Designing a nanobody against a Klebsiella DUF2913 family protein

The target is a DUF2913 family protein from Klebsiella: MLDTFESQTTDQLGYFAWCALVALGLARQEGKATNQVSEHVFISNWLNKAWKDKRFPKSTAPELTGLIKRARAEGIAANLEKVLYALFKKCTRSIIEQSELFRLNFAIDGFKRYGWNTILTTARDWKVLTKCDPSMVEGNALIIDNKSLYSSFNDSGYLLKPLELKVFGDKAFFINLLKRFYLPVVATGDDSVFLLTPERTEYIRNTIIRSKLSDFHSAKIHSNTTLSLSSGIR

The starting nanobody, numbered sequentially along its chain, is: EVQLLESGGGEVQPGGSLRLSCAASGFTVSDYNMHWYRQAPGKQREWVSTIIGPSFKIYAESVKGRFTISRDNAKNTLYLQMSSLRAEDTAVYYCARSYTDLDDIDVWGQGTLVTVKP

Backbone model:
């Protein structure tokens, strides 16, 4: 018997830890966290702001405040990145039970941590970017059409039809990161476009949907709501 | 209120370099897609380069490898570093802003002239 309370708390802690790791990755990319001391200061400030702003559910409060206390007491010896990564790894043991949209959000945040641009575009921009020669591009990018993203998932966050993902840069890294979140992609005839397919998820979906987790993401799949896909993760 | 102001244009010899600047006011450059366009005499305005998000950059084939787009978020300024300049690069250079659609420019600068003379 699964306790729904424990399952939700684990998911929320995993998301919290992941958001912290993404924020650190972005700070490194921007030159704001270049050594152990500046990384510690950055994570400590991020944790305090997240607490002050009540950014995460109350279920995360014991862990969040505990990390703030450790950061203050131990300084760089706390090794906050390692602690956050361990918390994330512990929580991702249940990741296969999450909806595809939830797992995609985690993967998108992961791409941001590793310096990728994650871009949510219009259909017009999608068409323009599809015509770009690789020689015209600098940088790693994951690009998703906003309308396709909105229409490909149901209210519970499960994938209904293949979703096109446009990729410039390190495609092996792209495939491997998605594989970590159990998000299989297949190549298309276009070298820059991959398909995220629901085939594997149907087996998991049949097992997990009967556990009544269908409402978890219903309010977060709205075209006017900023998903963490294009910006807004802090 | 919302304005883009280009500077740094001038005359250079072929093979020379220039750095164009575009100072933005009334908005934060990191919240928008930022672009450079150019218009040679008697020709239509053509796209040169775009920066999307922190570091994703796209260049017209004619300038790739010679031009570098960048921005300094602390100074709220967009840059175009031009090198290995050629006569065909002679144009008025404009910076531009778009929000979501890359080709839907809602603010243009007034332009700065770059002349490459033999």
């Amino acid at each position: 018997m699964l306790d729904t309370f424990e399952s939700q708390t684990t998911d929320q802690l995993g998301y919290f830890a992941w958001c912290a790791l993404v924020a650190l990755g972005l700070a490194r990319q921007e030159g704001k966290a270049t050594n152990q001391v500046s990384e510690h200061v950055f994570i400590s400030n991020w944790l305090n702001k997240a607490w002050k702003d009540k950014r995460f559910p109350k279920s995360t409060a014991p862990e969040l405040t505990g990390l703030i206390k450790r950061a203050r007491a131990e300084g760089i010896a706390a090794n906050l990145e390692k602690v956050l990564y361990a918390l994330f790894k512990k929580c991702t043991r249940s990741i296969i039970e999450q909806s595809e949209l939830f797992r995609l959000n985690f993967a998108i945040d992961g791409f941001k941590r590793y310096g990728w641009n994650t871009i949510l575009t219009t259909a017009r921009d999608w068409k323009v970017l599809t015509k770009c020669d690789p020689s015209m591009v600098e940088g790693n990018a994951l690009i998703i059409d906003n309308k396709s993203l909105y229409s490909s998932f149901n209210d519970s966050g499960y994938l209904l039809k293949p979703l096109e993902l446009k990729v410039f840069g390190d495609k092996a890294f792209f495939i491997n990161l998605l594989k970590r979140f159990y998000l299989p992609v297949v190549a298309t005839g276009d070298d820059s476009v991959f398909l995220l397919t629901p085939e594997r998820t149907e087996y998991i979906r049949n097992t997990i949907i009967r556990s009544k987790l269908s409402d978890f993401h219903s309010a977060k799949i709205h075209s006017n709501t900023t998903l963490s896909l294009s910006s807004g993760i802090r | 209120e919302v304005q883009l102001l280009e500077s740094g244009g001038g005359e250079v010899q072929p093979g020379g370099s220039l750095r164009l600047s575009c100072a933005a006011s009334g908005f934060t450059v990191s919240d928008y897609n930022m672009h450079w366009y150019r218009q040679a005499p008697g020709k239509q305005r053509e796209w040169v380069s775009t920066i999307i998000g922190p570091s994703f950059k796209i260049y017209a084939e004619s300038v790739k490898g010679r031009f570098t787009i960048s921005r300094d978020n602390a100074k709220n300024t967009l840059y175009l570093q031009m090198s290995s300049l050629r006569a065909e690069d002679t144009a008025v250079y404009y910076c531009a802003r778009s929000y979501t659609d890359l080709d839907d420019i809602d603010v243009w600068g007034q332009g700065t002239l770059v002349t490459v003379k033999p």

All structures and outcomes here are computed predictions, not experimental measurements.

What happens if the binder's Pro54, a CDR2 residue grazing the target's Asn117, becomes Arg? This candidate is expected to be a stronger binder and becomes the working design. Arg54 hydrogen-bonds to Asn117 through its backbone, so the gain may come from removing proline, which lacks a backbone NH.

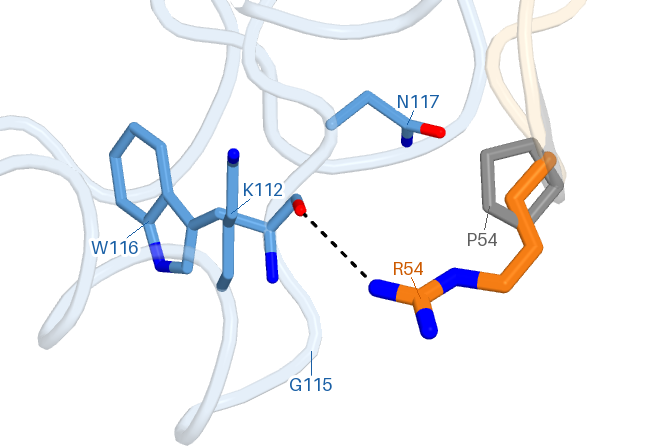
Pro54 to Arg near target Asn117, with the old side chain gray, the new one orange and target residues blue. The close-ups each come from a single predicted structure, whose polar contacts are dashed; the text goes by what most predictions agree on, which may be fewer bonds.

What about Ile52 to Leu, Asp101 to Asn and Leu102 to Pro together? On the target, Ile52 rests against Ile119, Asp101 hydrogen-bonds to Thr122, and Leu102 meets Leu129 while its backbone bonds to Asp125. A far weaker binder is expected. No reliable pose emerges, though proline could plausibly disrupt that backbone bond.

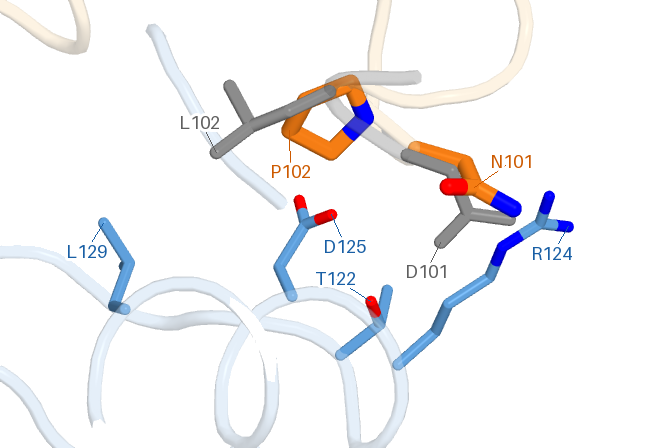
Asp101 to Asn and Leu102 to Pro, overlaid on the earlier pose near target Thr122, Asp125 and Leu129.

And if only Ile52, against the target's Ile119, changes to Asn? Again the candidate is expected to be a much weaker binder. It cannot be placed with confidence, but a polar amide probably suits this hydrophobic contact poorly.

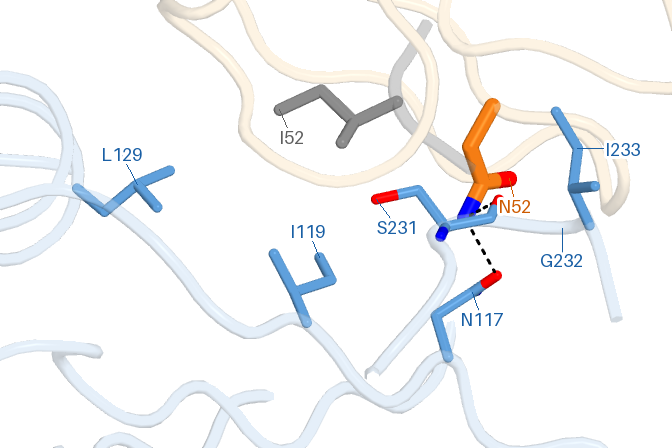
Ile52 to Asn near target Asn117 and Ile119.

How do Ser55 to Asn, Asp101 to Ser and Asp103 to Gln fare? Ser55 hydrogen-bonds to the target's Asn117. Both CDR3 aspartates lie near its Asp125, with Asp101 bonding to its Thr122 and Asp103 salt-bridging its Arg124. The result is expected to be a far stronger binder, and all three mutations are carried forward. Asn55 keeps the Asn117 bonds, Ser101 bonds to Arg124, Gln103 bonds to Asp125, and the binder's Asp104 now pairs with Arg124. Relief of charge repulsion likely contributes.

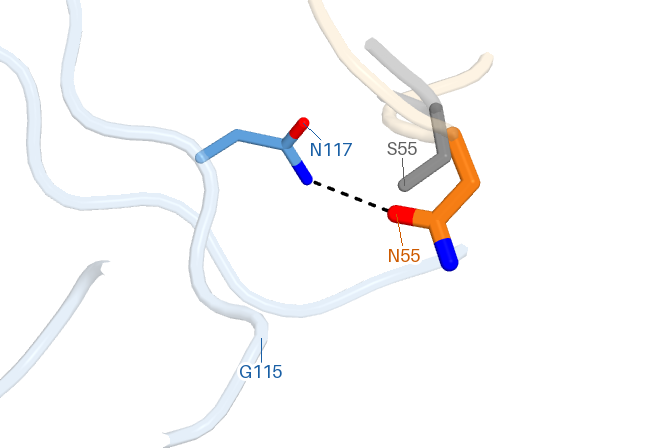
Ser55 to Asn near target Gly115 and Asn117.

What does Asn55 to Tyr do, where Asn55 hydrogen-bonds to the target's Asn117? It is expected to give a far weaker binder. Tyrosine loses those bonds and only skims the surface, and a new salt bridge from binder Arg54 to target Glu30 does not compensate. The ring is probably too bulky here.

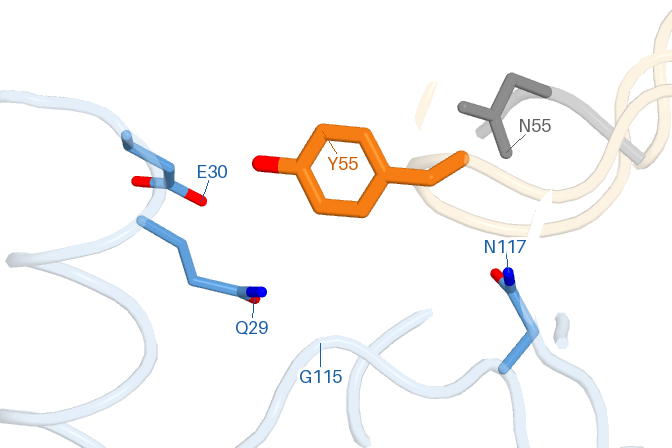
Asn55 to Tyr near target Gln29, Glu30 and Asn117.

What if Arg54 to Phe, Ser101 to Thr and Leu102 to Tyr are combined? On the target, Arg54 bonds to Asn117, Ser101 bonds to Arg124, and Leu102 lies against Asp125 and Leu129. Expect a much weaker binder. The backbone bonds survive, but Thr101 trades its Arg124 bond for contact with Asp125, and Tyr102 leans on Val128 and Leu129. Crowding against this helix is possible, though no single mutation can be blamed.

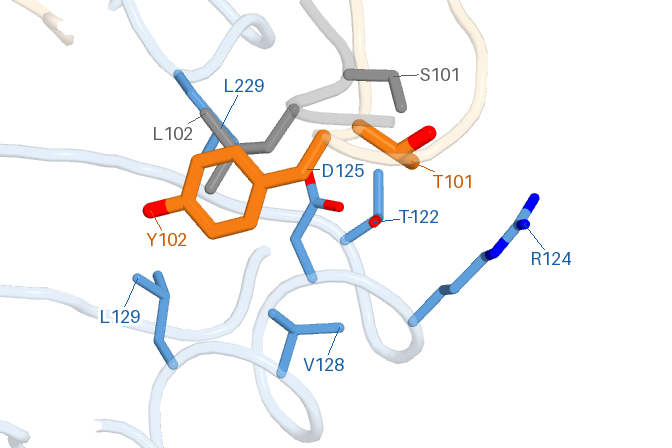
Leu102 to Tyr and Ser101 to Thr near target Asp125, Val128 and Leu129.

Where do Ser30 to Glu, Arg54 to Tyr and Asn55 to Leu lead? Ser30 brushes the target's Arg234, and the other two hydrogen-bond to its Asn117. This candidate is expected to be a far weaker binder. Glu30 finds no steady partner, while Tyr54 and Leu55 make only glancing contact, so the lost Asn117 bonds are a likely cause.

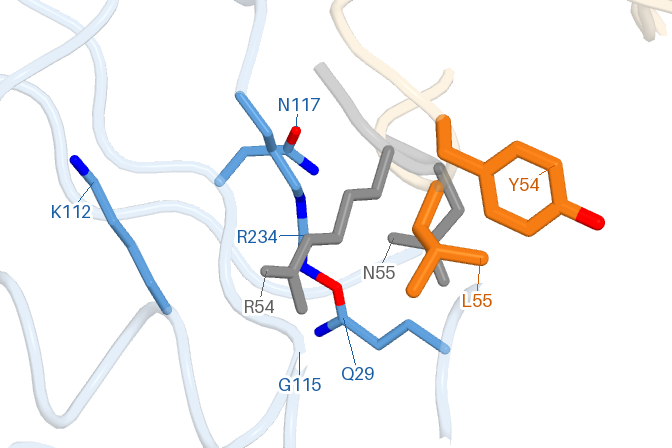
Asn55 to Leu and Arg54 to Tyr near target Gln29, Gly115 and Asn117.

What follows from Asp31 to Asn, Ile52 to Thr and Tyr99 to Thr? Asp31 and Tyr99 graze the target's Ile233, and Ile52 sits on its Ile119. A much weaker binder is expected. Thr52 bonds to target Asn117 and Arg234, while binder Arg54 and Asn55 lose their Asn117 bonds. New polar contacts apparently cannot replace the original arrangement.

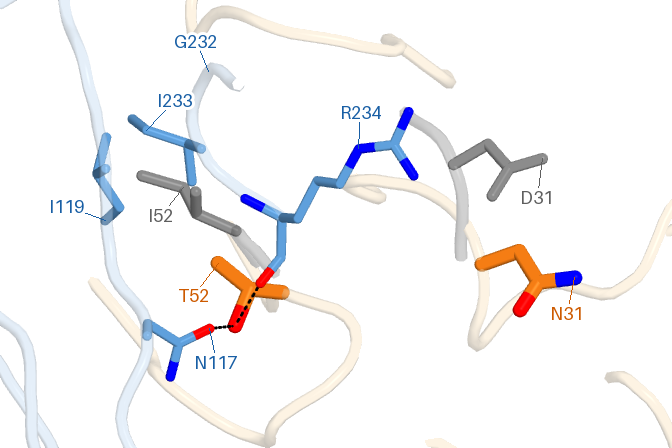
Ile52 to Thr and Asp31 to Asn near target Asn117, Ile119 and Arg234.

Gln103 lies against the target's Arg124 and bonds to its Asp125, so what does Gln103 to Asp do? The reversion is expected to be a weaker binder. Asp103 regains its Arg124 salt bridge but puts negative charge beside Asp125, and binder Ser101 loses its hydrogen bond. Repulsion seems to outweigh the bridge.

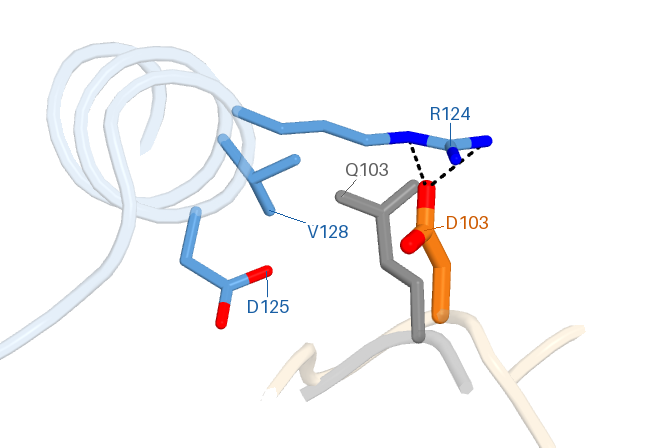
Gln103 to Asp near target Arg124 and Asp125.

How about Ser101 to Asp, where the serine bonds to the target's Arg124? This too is expected to be a weaker binder. Asp101 pairs with Arg124 but also sits near target Asp125. Together, the reversions suggest that removing each aspartate helps.

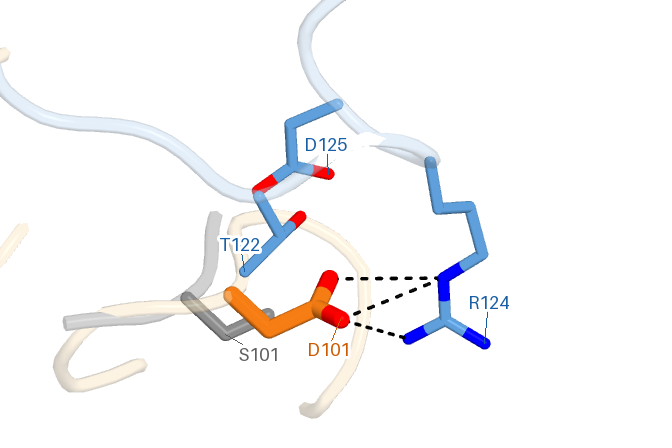
Ser101 to Asp near target Arg124 and Asp125.

What comes of Thr100 to Lys, at a position just touching the target's Asp125? It is expected to be about as strong a binder, and the working design keeps Thr100. Lys100 only brushes target Thr122 and Asp125. Binder Ser101 loses its bond to target Arg124, which suggests that bond matters little.

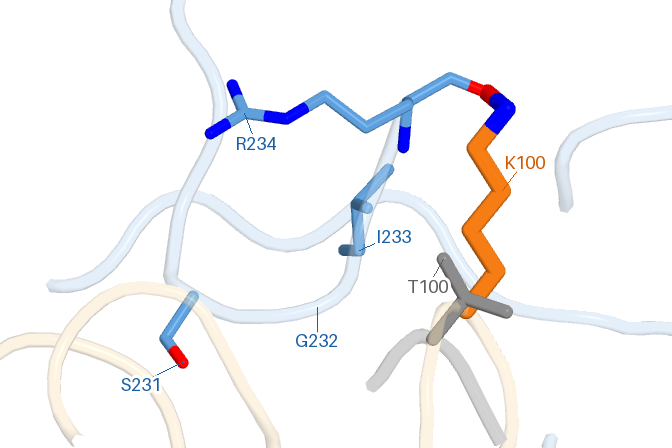
Thr100 to Lys with target Ser231, Gly232, Ile233 and Arg234.

And Ser101 to Arg, replacing the serine bonded to the target's Arg124? A weaker binder is expected. Arg101 rests on target Thr122 without forming a salt bridge to Asp125. Its length, or its positive charge near Arg124, may be the problem.

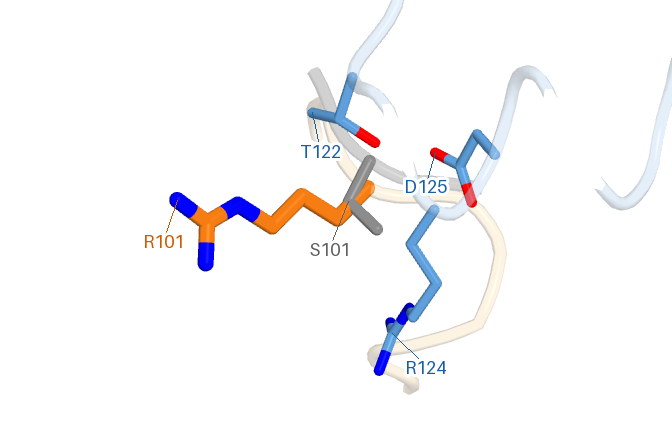
Ser101 to Arg near target Thr122, Arg124 and Asp125.

What happens with Asn55 to Gln, Thr100 to Arg and Gln103 to Asp? On the target, Asn55 bonds to Asn117, while Thr100 grazes Asp125 and Gln103 bonds to it. The combination is expected to be a far weaker binder. There is no dependable pose to explain why, although Asp103 is already unfavorable alone.

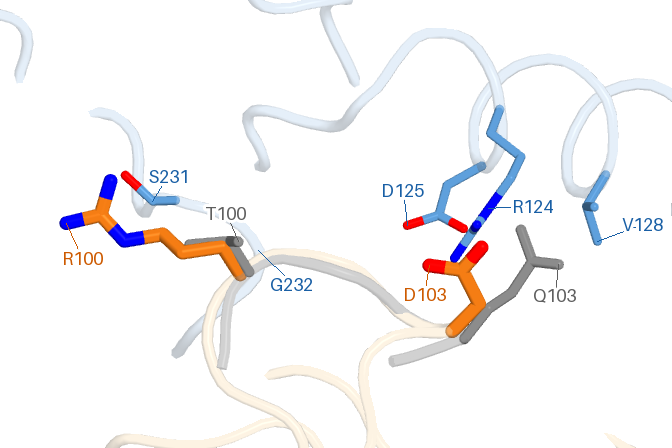
Gln103 to Asp and Thr100 to Arg, overlaid on the earlier pose near target Arg124 and Asp125.

How does a candidate with Asn33 to Asp, Arg54 to Gly and Gln103 to Leu compare? The old residues respectively brush the target's Ile233, bond to its Asn117 and bond to its Asp125. It is expected to be a weaker binder. Asp33 gains a salt bridge to target Arg234, and Gly54 keeps the backbone bond. Leu103 contacts target Arg124 and Val128 but loses the Asp125 bond, one possible cost.

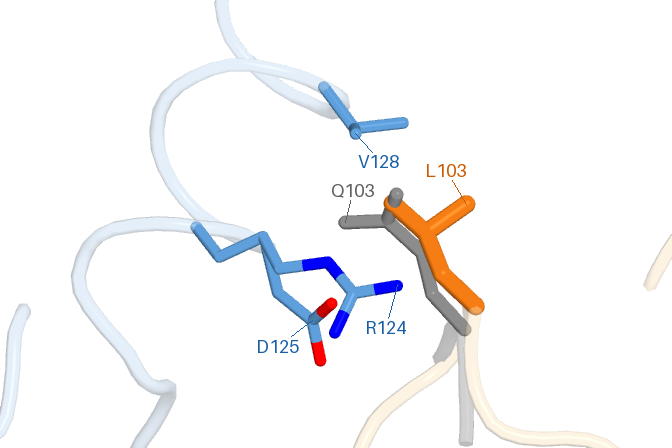
Gln103 to Leu near target Arg124, Asp125 and Val128.

What of Asn55 to Ser, Thr100 to Glu and Gln103 to Asp? Asn55 bonds to the target's Asn117, and the other two touch its Asp125, Thr100 only lightly. Expect a weaker binder. Ser55 preserves the Asn117 bonds and Glu100 remains peripheral, so Asp103 beside Asp125 is the likeliest reason.

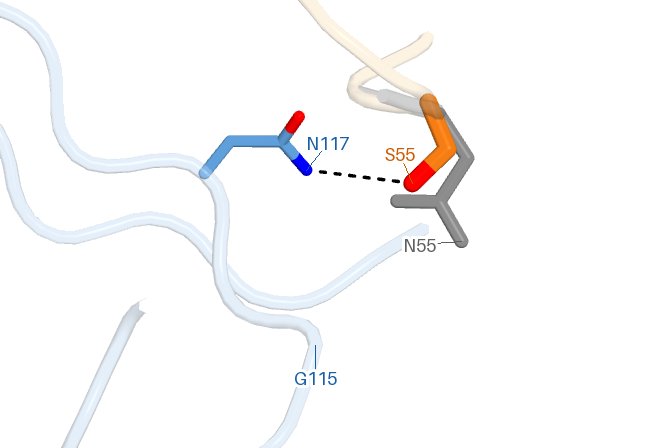
Asn55 to Ser near target Gly115 and Asn117.

What does Gln103 to Phe bring, given glutamine's contacts with the target's Arg124 and Asp125? It is expected to be a weaker binder. The ring lies against target Asp125 and Val128 without the hydrogen bond, and binder Asn55 and Ser101 also lose bonds. Nonpolar bulk seems a poor substitute for the amide.

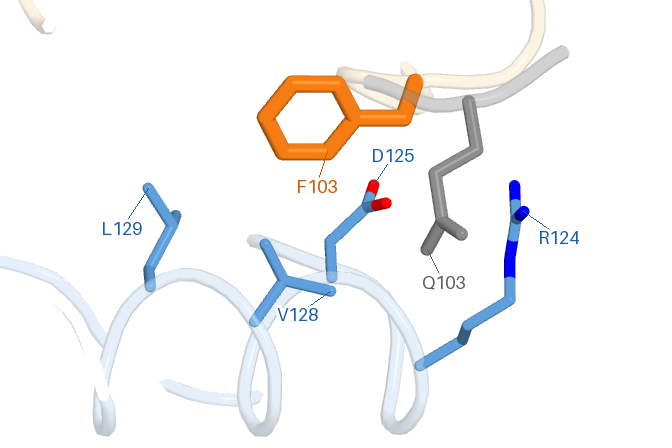
Gln103 to Phe near target Arg124, Asp125 and Val128.

What about Asn33 to Tyr, at a CDR1 position grazing the target's Ile233? This candidate is expected to be a stronger binder and becomes the working design. Tyr33 only brushes target Ile119 and Leu120, but binder Phe56 gains packing against target Ile119 and Ile143, and binder Leu102 against target Val128. The benefit may be indirect, with better hydrophobic packing outweighing the loss of Asn55's backbone bond and Ser101's hydrogen bond.

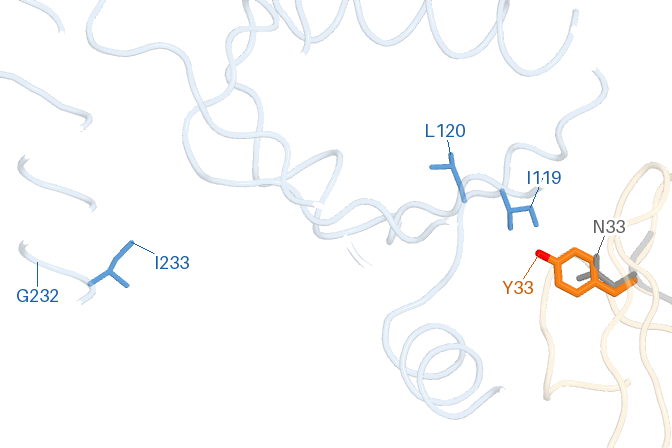
Asn33 to Tyr near target Ile119, Leu120 and Ile233.

The best design overall carries Asn33 to Tyr, Pro54 to Arg, Ser55 to Asn, Asp101 to Ser and Asp103 to Gln, and is expected to be a far stronger binder than the start: EVQLLESGGGEVQPGGSLRLSCAASGFTVSDYYMHWYRQAPGKQREWVSTIIGRNFKIYAESVKGRFTISRDNAKNTLYLQMSSLRAEDTAVYYCARSYTSLQDIDVWGQGTLVTVKP

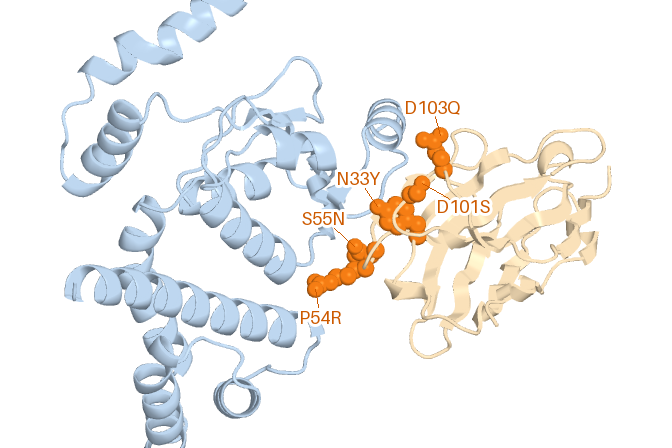
The final complex, with the target pale blue, the binder pale orange and mutated side chains as orange spheres.

The predictions favor a CDR2 that combines hydrophobic packing with hydrogen bonds. Binder Ile52 sits on target Ile119, Phe56 fills the patch around target Ile143 and Phe168, and the backbones of Lys57 and Tyr59 pair with target Glu138 and Met136. The target's Asn117 is best served by a bonding backbone at binder position 54 and a small polar residue at 55, though Asn is never compared with Ser in isolation. In CDR1, Tyr33 appears to support the packing.

In CDR3, the predictions favor a small neutral residue at 101, Leu102 against the target's helix, Gln103 bonding to its Asp125, and Asp104 pairing with its Arg124. They disfavor replacing Ile52, putting bulky residues at 55 or 101, putting nonpolar ones at 103, and placing aspartate at 101 or 103, where a salt bridge to Arg124 comes with a like charge beside Asp125.